Designing a nanobody against a Serratia DUF1801 protein

An arginine on a helix, offering both a charged tip and a long stem to pack against, marks this site on a DUF1801 domain-containing protein from Serratia. Around it lie small hydrophobic side chains, polar residues and short stretches of loop. All structures and binding outcomes here come from prediction, and none has been measured.

Target sequence: MVQQVRRIAAACGNGVTESVKYGGIMFAHSQFFCGVFAYRHHVTVEFGHGYRLADSHNQLEGSGQYRRHIKLHSPAEVKSKHLADYIQQAYALTTG

Starting nanobody: EVQLVESGGGLVQAGGSLRLSCVASGIGSDLDYMAWYRQPPGNERDWVATIIYDNIYYADSVKGRFTVSRDNAKNTLYLQMNSLEPEDTATYYCWDFIEDIWGQGTLVTVSS

Predicted starting complex, target first:
Amino acid sequence: MVQQVRRIAAACGNGVTESVKYGGIMFAHSQFFCGVFAYRHHVTVEFGHGYRLADSHNQLEGSGQYRRHIKLHSPAEVKSKHLADYIQQAYALTTG
Amino acid sequence: EVQLVESGGGLVQAGGSLRLSCVASGIGSDLDYMAWYRQPPGNERDWVATIIYDNIYYADSVKGRFTVSRDNAKNTLYLQMNSLEPEDTATYYCWDFIEDIWGQGTLVTVSS
């Protein structure tokens, strides 16, 4: 699951960088747009400005003012939860 | 198992056009999560375009000149390259970034 998230982030465009922070991998294009964190039984993808994402698939979780996340319990959920759409939206916020 | 085969590369003069093909085969193959990358001679791979369902995203350097399309009946992804410049010279690869499958590449050479 973590490797699929890394590949999706890289596929968003040129200039995506990775850094190890906060016990996970953070993805940036001039600024951070999401992170991936592995746990014993799931992976969580965090969006620092998740409130700005269009939740067309009703997959965003979180009750805070700004942050949203998506939990992945299996590799199949990468597609079924439309993770690439959310990551691309977050990347797009950094470009414009 | 998914396999990707690129074709359609060749030598073309500046200002010319080429259409590249990426044929996907094997069980589980689809064209919903694909990317085009290119590797100029002696340089690292450079992002060209990404396909996420019906949405297609382009690098600024090719926007307006390159167009991605699909033919699902032939399980083929296309890259139409117009107004080619010498800087477009590279080996072009298609990538299934969910399954982490790359094609072998097709060489495009643009002469001045």

Numbering runs sequentially along each chain, without an antibody scheme. At the start, the binder's CDR3 covers target R7, I8 and A11. CDR1 meets target K79 and A84, while CDR2 reaches target A11, H82, A84 and Q88. Framework residues Y37 and W47 lie along the target from A10 to N14. Each trial makes substitutions in the template, the best binder design so far.

1. What does Y57K/F97L, in CDR2 and CDR3, do to the starting design? Result: Predicted affinity falls, and the template stands. Y57 rests against target Q88, while F97 lies on target I8 and A11 and hydrogen-bonds through its backbone to R7. The variant cannot be placed reliably. Lost aromatic packing is a plausible cause, though either substitution could be responsible.

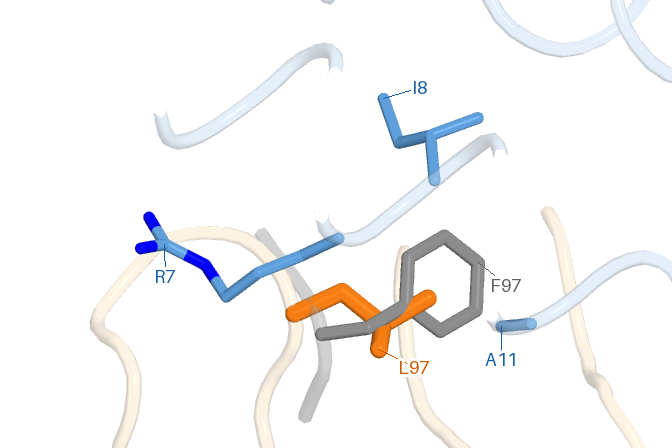
F97L beside target R7, I8 and A11, with the old side chain gray, the new one orange and target residues blue. The close-ups each come from a single predicted structure, whose polar contacts are dashed; only those that persist from model to model count as bonds in the text.

2. How does Y33W/I98N, in CDR1 and CDR3, fare? Result: The variant is far less likely to bind, by the model, and is dropped. Y33 leans on target K79 and A84, and I98 on target I8 and K79. No dependable binding geometry emerges. Tryptophan may crowd its site, or polar asparagine may suit the hydrophobic contact poorly.

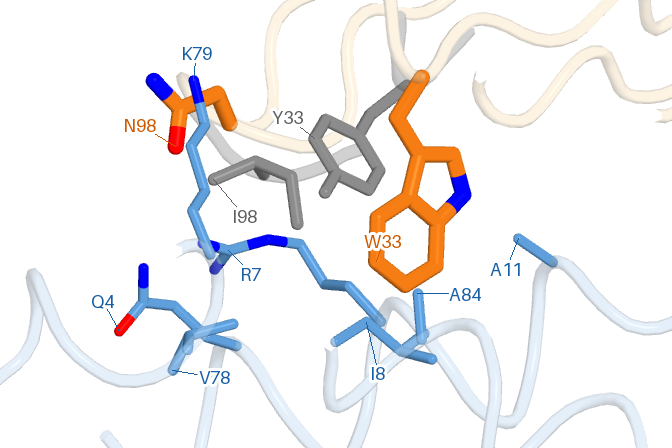
Y33W/I98N overlaid on the template's pose, with target I8, K79 and A84.

3. What happens when CDR2 takes T50F/I52W? Result: The modelled interface deteriorates sharply, so the template is unchanged. T50 sits against target A11 and hydrogen-bonds to its backbone, and I52 contacts target A84 and Q88. The variant's placement is uncertain, but phenylalanine lacks threonine's hydroxyl, and both rings may be too bulky here.

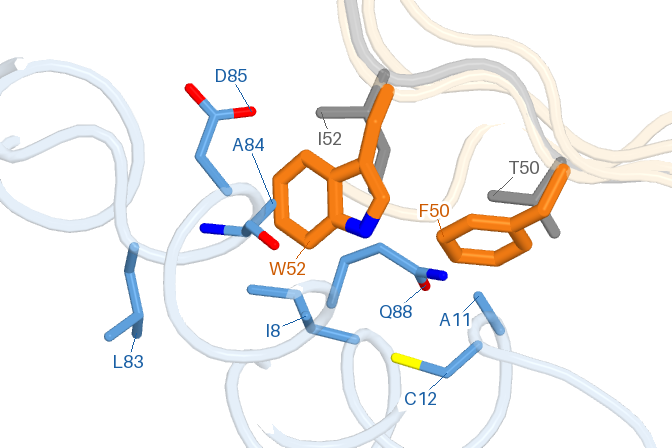
T50F/I52W overlaid on the template's pose, with target A11, A84 and Q88.

4. What about T50V/I98T, in CDR2 and CDR3? Result: The pair is predicted to be strongly deleterious and is discarded. Valine keeps the shape of T50 but has no hydroxyl for the backbone of target A11. Threonine offers target I8 and K79 less hydrocarbon than I98 does. Without a trustworthy complex, both explanations remain inferences.

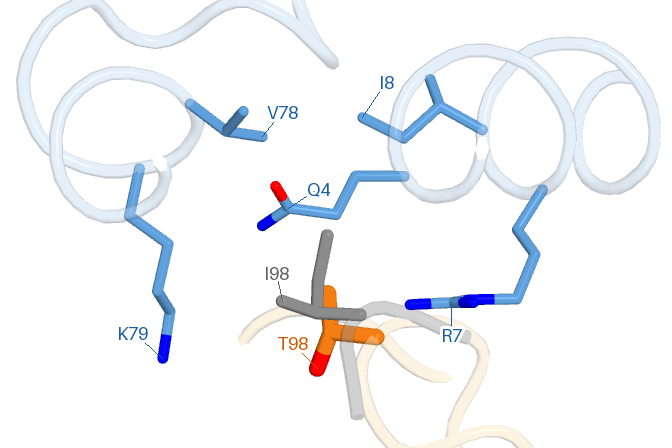
I98T with target R7, I8 and K79.

5. How does the template respond to Y53N/I56V in CDR2? Result: Predicted affinity rises, and this variant becomes the template. Y53 lies against target H82 and hydrogen-bonds to it, whereas N53 bonds to target D85. Binder I52 also gains packing against D85. Position 56 has no lasting target contact before or after, so the new polar pairing is the more visible explanation, although the trial does not isolate it.

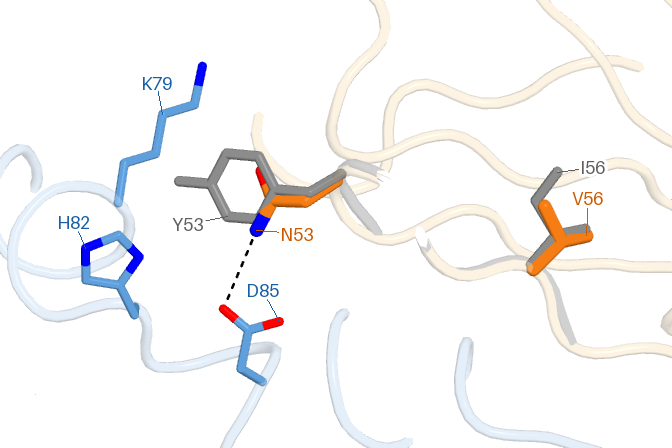
Y53N/I56V with target K79, H82 and D85.

6. What follows from Y33D/D100E, in CDR1 and CDR3? Result: Predicted affinity falls steeply, and neither substitution is kept. The model finds no convincing arrangement. Aspartate removes the ring that covers target K79 and A84, while glutamate lengthens the acidic side chain lying against target R7. Losing the ring is the larger chemical change and may matter more.

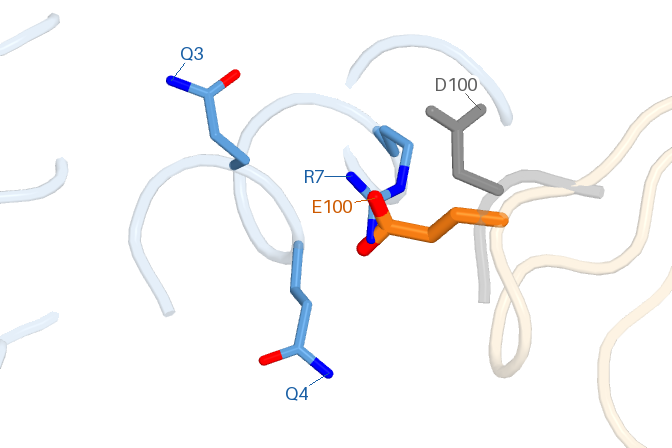
D100E overlaid on the template's pose, with target Q3, Q4 and R7.

7. Where does Y57D/A59S in CDR2 lead? Result: The modelled interface deteriorates greatly, leaving the template in place. D57 hydrogen-bonds to target Q88 where tyrosine packs against it, and S59 loses alanine's glancing contact with target N14. An exposed hydrogen bond competes with water, so it may be a poor trade for a ring's broad surface.

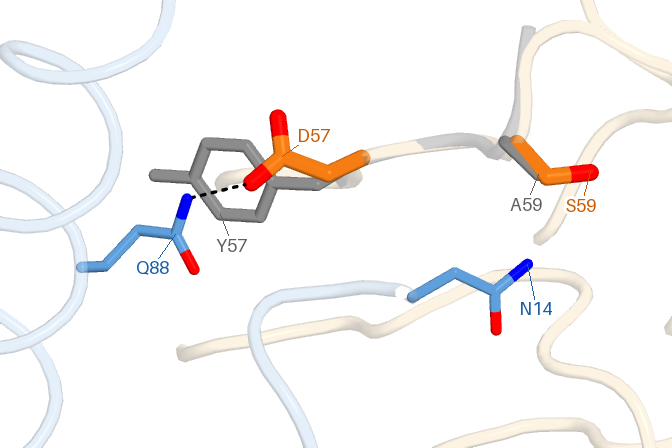
Y57D/A59S with target N14 and Q88.

8. What is the effect of I98Q/D100Y in CDR3? Result: By the model, binding becomes much less likely, and the template stays. The new contacts cannot be assigned with confidence. Glutamine puts a polar amide where I98 meets target I8 and K79, echoing trials 2 and 4, though a bulky tyrosine beside target R7 could also interfere.

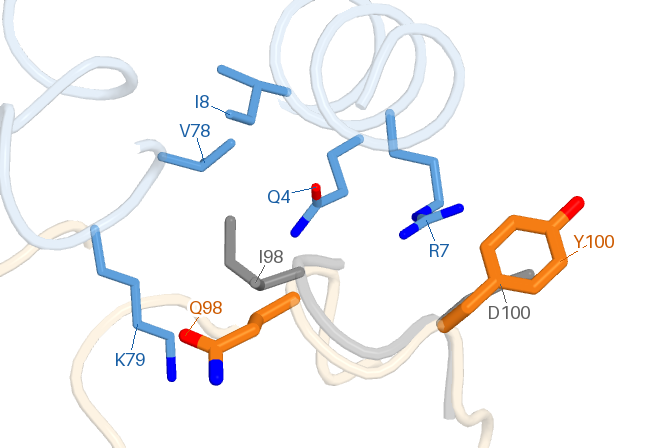
I98Q/D100Y overlaid on the template's pose, with target R7, I8 and K79.

9. What comes of N53D/E99R, in CDR2 and CDR3? Result: The pair is predicted to be roughly neutral and is not adopted. D53 gives up the hydrogen bond to target D85 and only grazes H82, and binder I52 loses its D85 contact. E99 brushes target R7 and K79, whereas R99 brings a like charge near K79. These changes look unfavorable, so the contacts do not explain the even outcome.

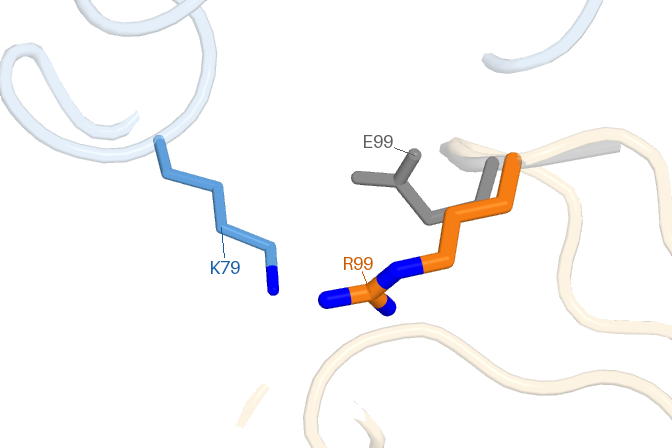
E99R with target K79.

10. How does D30Y/W95Q, in CDR1 and CDR3, compare with the template? Result: Predicted affinity falls a long way, and the pair is set aside. The salt bridge from D30 to target K79 disappears, and Y30 finds no stable partner. W95 lies against target R7, which Q95 scarcely reaches. Losing either the charge pairing or the aromatic surface could account for this.

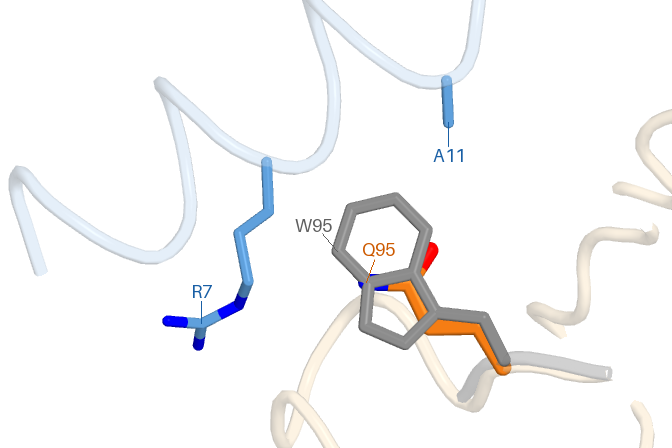
W95Q with target R7 and A11.

11. What if CDR3 carries F97L/E99G? Result: This is predicted to be highly deleterious, so the template holds. The variant has no well-defined position on the target. As in trial 1, leucine may cover target I8 and A11 less well than a ring does. E99 only skims target R7 and K79, but glycine could loosen the loop.

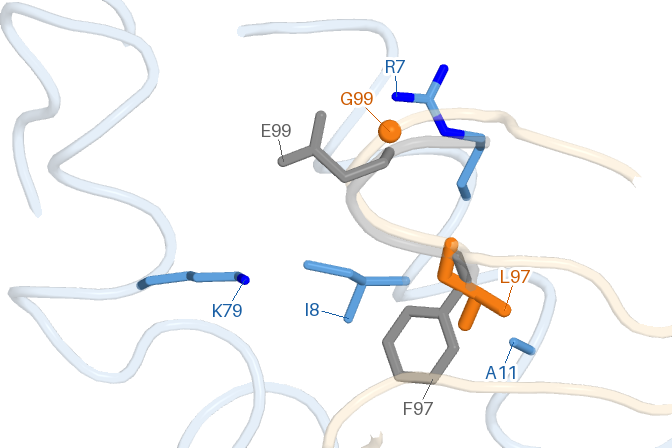
F97L/E99G with target R7, I8, A11 and K79.

12. What does S29A/M34I in CDR1 bring? Result: The variant is more likely to bind, by the model, and becomes the template. Neither position holds a persistent target contact before or after, so contacts do not explain the gain. An effect on loop shape or internal packing is possible.

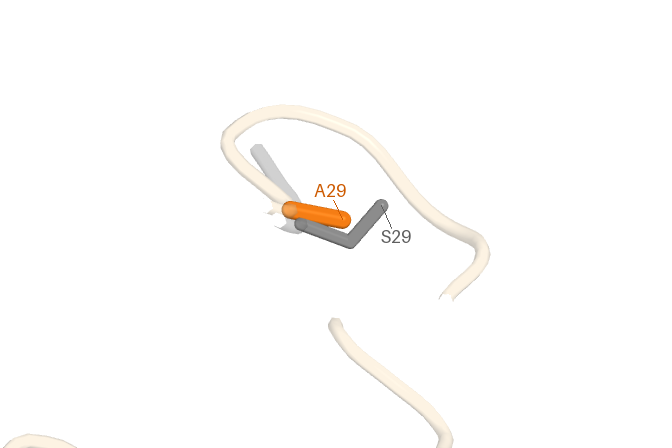
S29A, with no target residue near enough to draw.

13. How does I52W/F97Q, in CDR2 and CDR3, turn out? Result: The modelled interface deteriorates severely, and the variant is dropped. I52 fits against target A84, D85 and Q88, and F97 against target R7, I8 and A11. Their replacements cannot be located reliably. Tryptophan may again be too large, and glutamine removes an aromatic face from a largely hydrophobic patch.

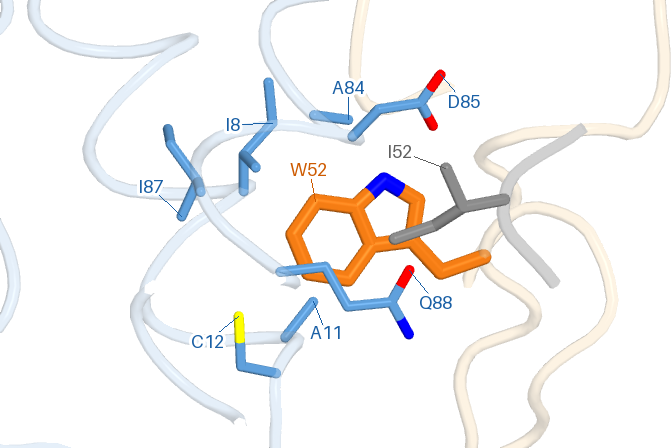
I52W with target A84, D85 and Q88.

14. What happens with N53E/D100G, in CDR2 and CDR3? Result: The modelled interface improves, and both substitutions enter the template. E53 exchanges the bond to target D85 for packing and a hydrogen bond with target H82, perhaps reaching where the shorter aspartate cannot. G100 keeps only a faint contact with target R7. Some starting contacts also return: binder Y37 bonds to the backbone of target A10, the W47 backbone bonds to target N14, and W95 meets target A11. The binder may be seating more closely, through either substitution.

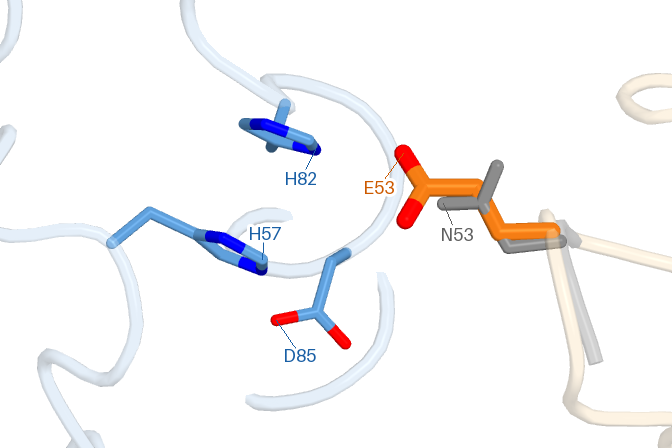
N53E with target H57, H82 and D85.

15. What does Y33R/N55I, in CDR1 and CDR2, do? Result: Predicted affinity falls sharply, and the template is retained. R33 fails to keep tyrosine's packing against target K79 and A84, possibly because the lysine repels it. I55 loses the slight contact that N55 makes with target D85.

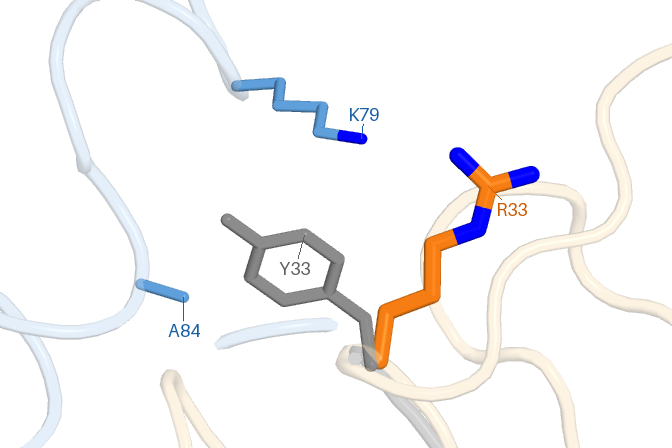
Y33R with target K79 and A84.

16. How does Y57N/F97H, in CDR2 and CDR3, fare? Result: The model makes this variant far less likely to bind, and it is not kept. No credible complex forms in the prediction. Asparagine removes the ring against target Q88, while histidine, though aromatic, may be too small or polar to replace phenylalanine against target R7, I8 and A11.

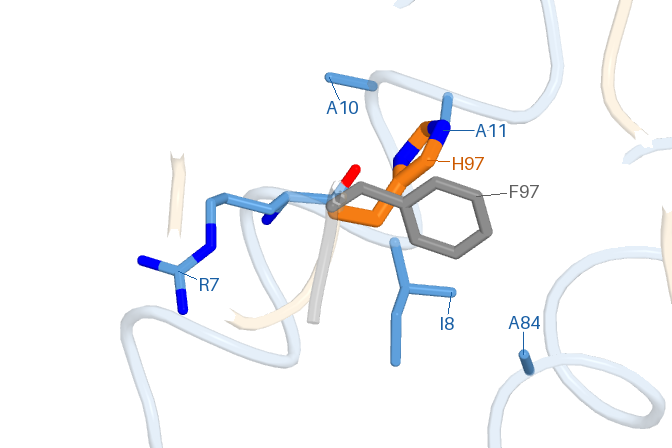
F97H overlaid on the template's pose, with target R7, I8 and A11.

The best design is the template from trial 14, which differs from the start by S29A/M34I/Y53E/I56V/D100G. It is predicted to be far more likely to bind than the starting nanobody, and its interface is modelled with confidence.

Final sequence: EVQLVESGGGLVQAGGSLRLSCVASGIGADLDYIAWYRQPPGNERDWVATIIEDNVYYADSVKGRFTVSRDNAKNTLYLQMNSLEPEDTATYYCWDFIEGIWGQGTLVTVSS

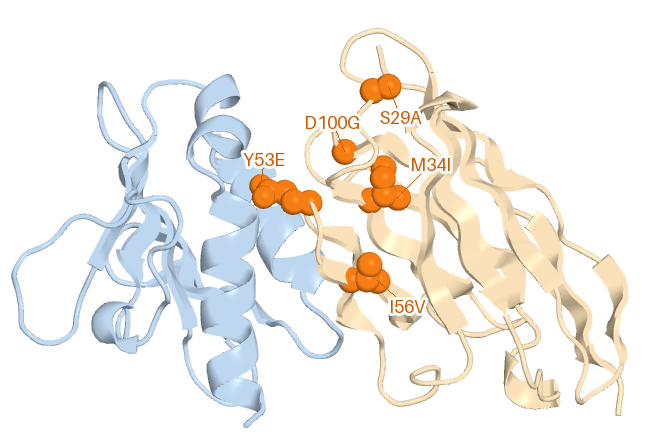
The whole final complex, with the target pale blue, the binder pale orange and side chains that differ from the start as orange spheres.

The predictions favor a binder that covers target R7, I8 and A11 with aromatic and hydrophobic side chains: W95, F97 and I98, with the backbone at 97 and 98 hydrogen-bonding to R7. They favor acidic D30 and aromatic Y33 at target K79, a small hydroxyl-bearing T50 at target A11, a medium aliphatic I52 at target A84, and the ring of Y57 against target Q88. Binder framework residues Y37, D46 and W47 add hydrogen bonds along target A10 to N14, though none is varied here.

There appears to be more freedom at binder position 53, where glutamate reaches target H82, and at position 100, where glycine is accepted. Because substitutions always come in pairs, preferences at single positions remain inferences. Taken together, the predictions argue against polar residues at 97 or 98, leucine at 97, large rings at 50 or 52, losing the hydroxyl at 50, and replacing D30, Y33, Y57 or W95.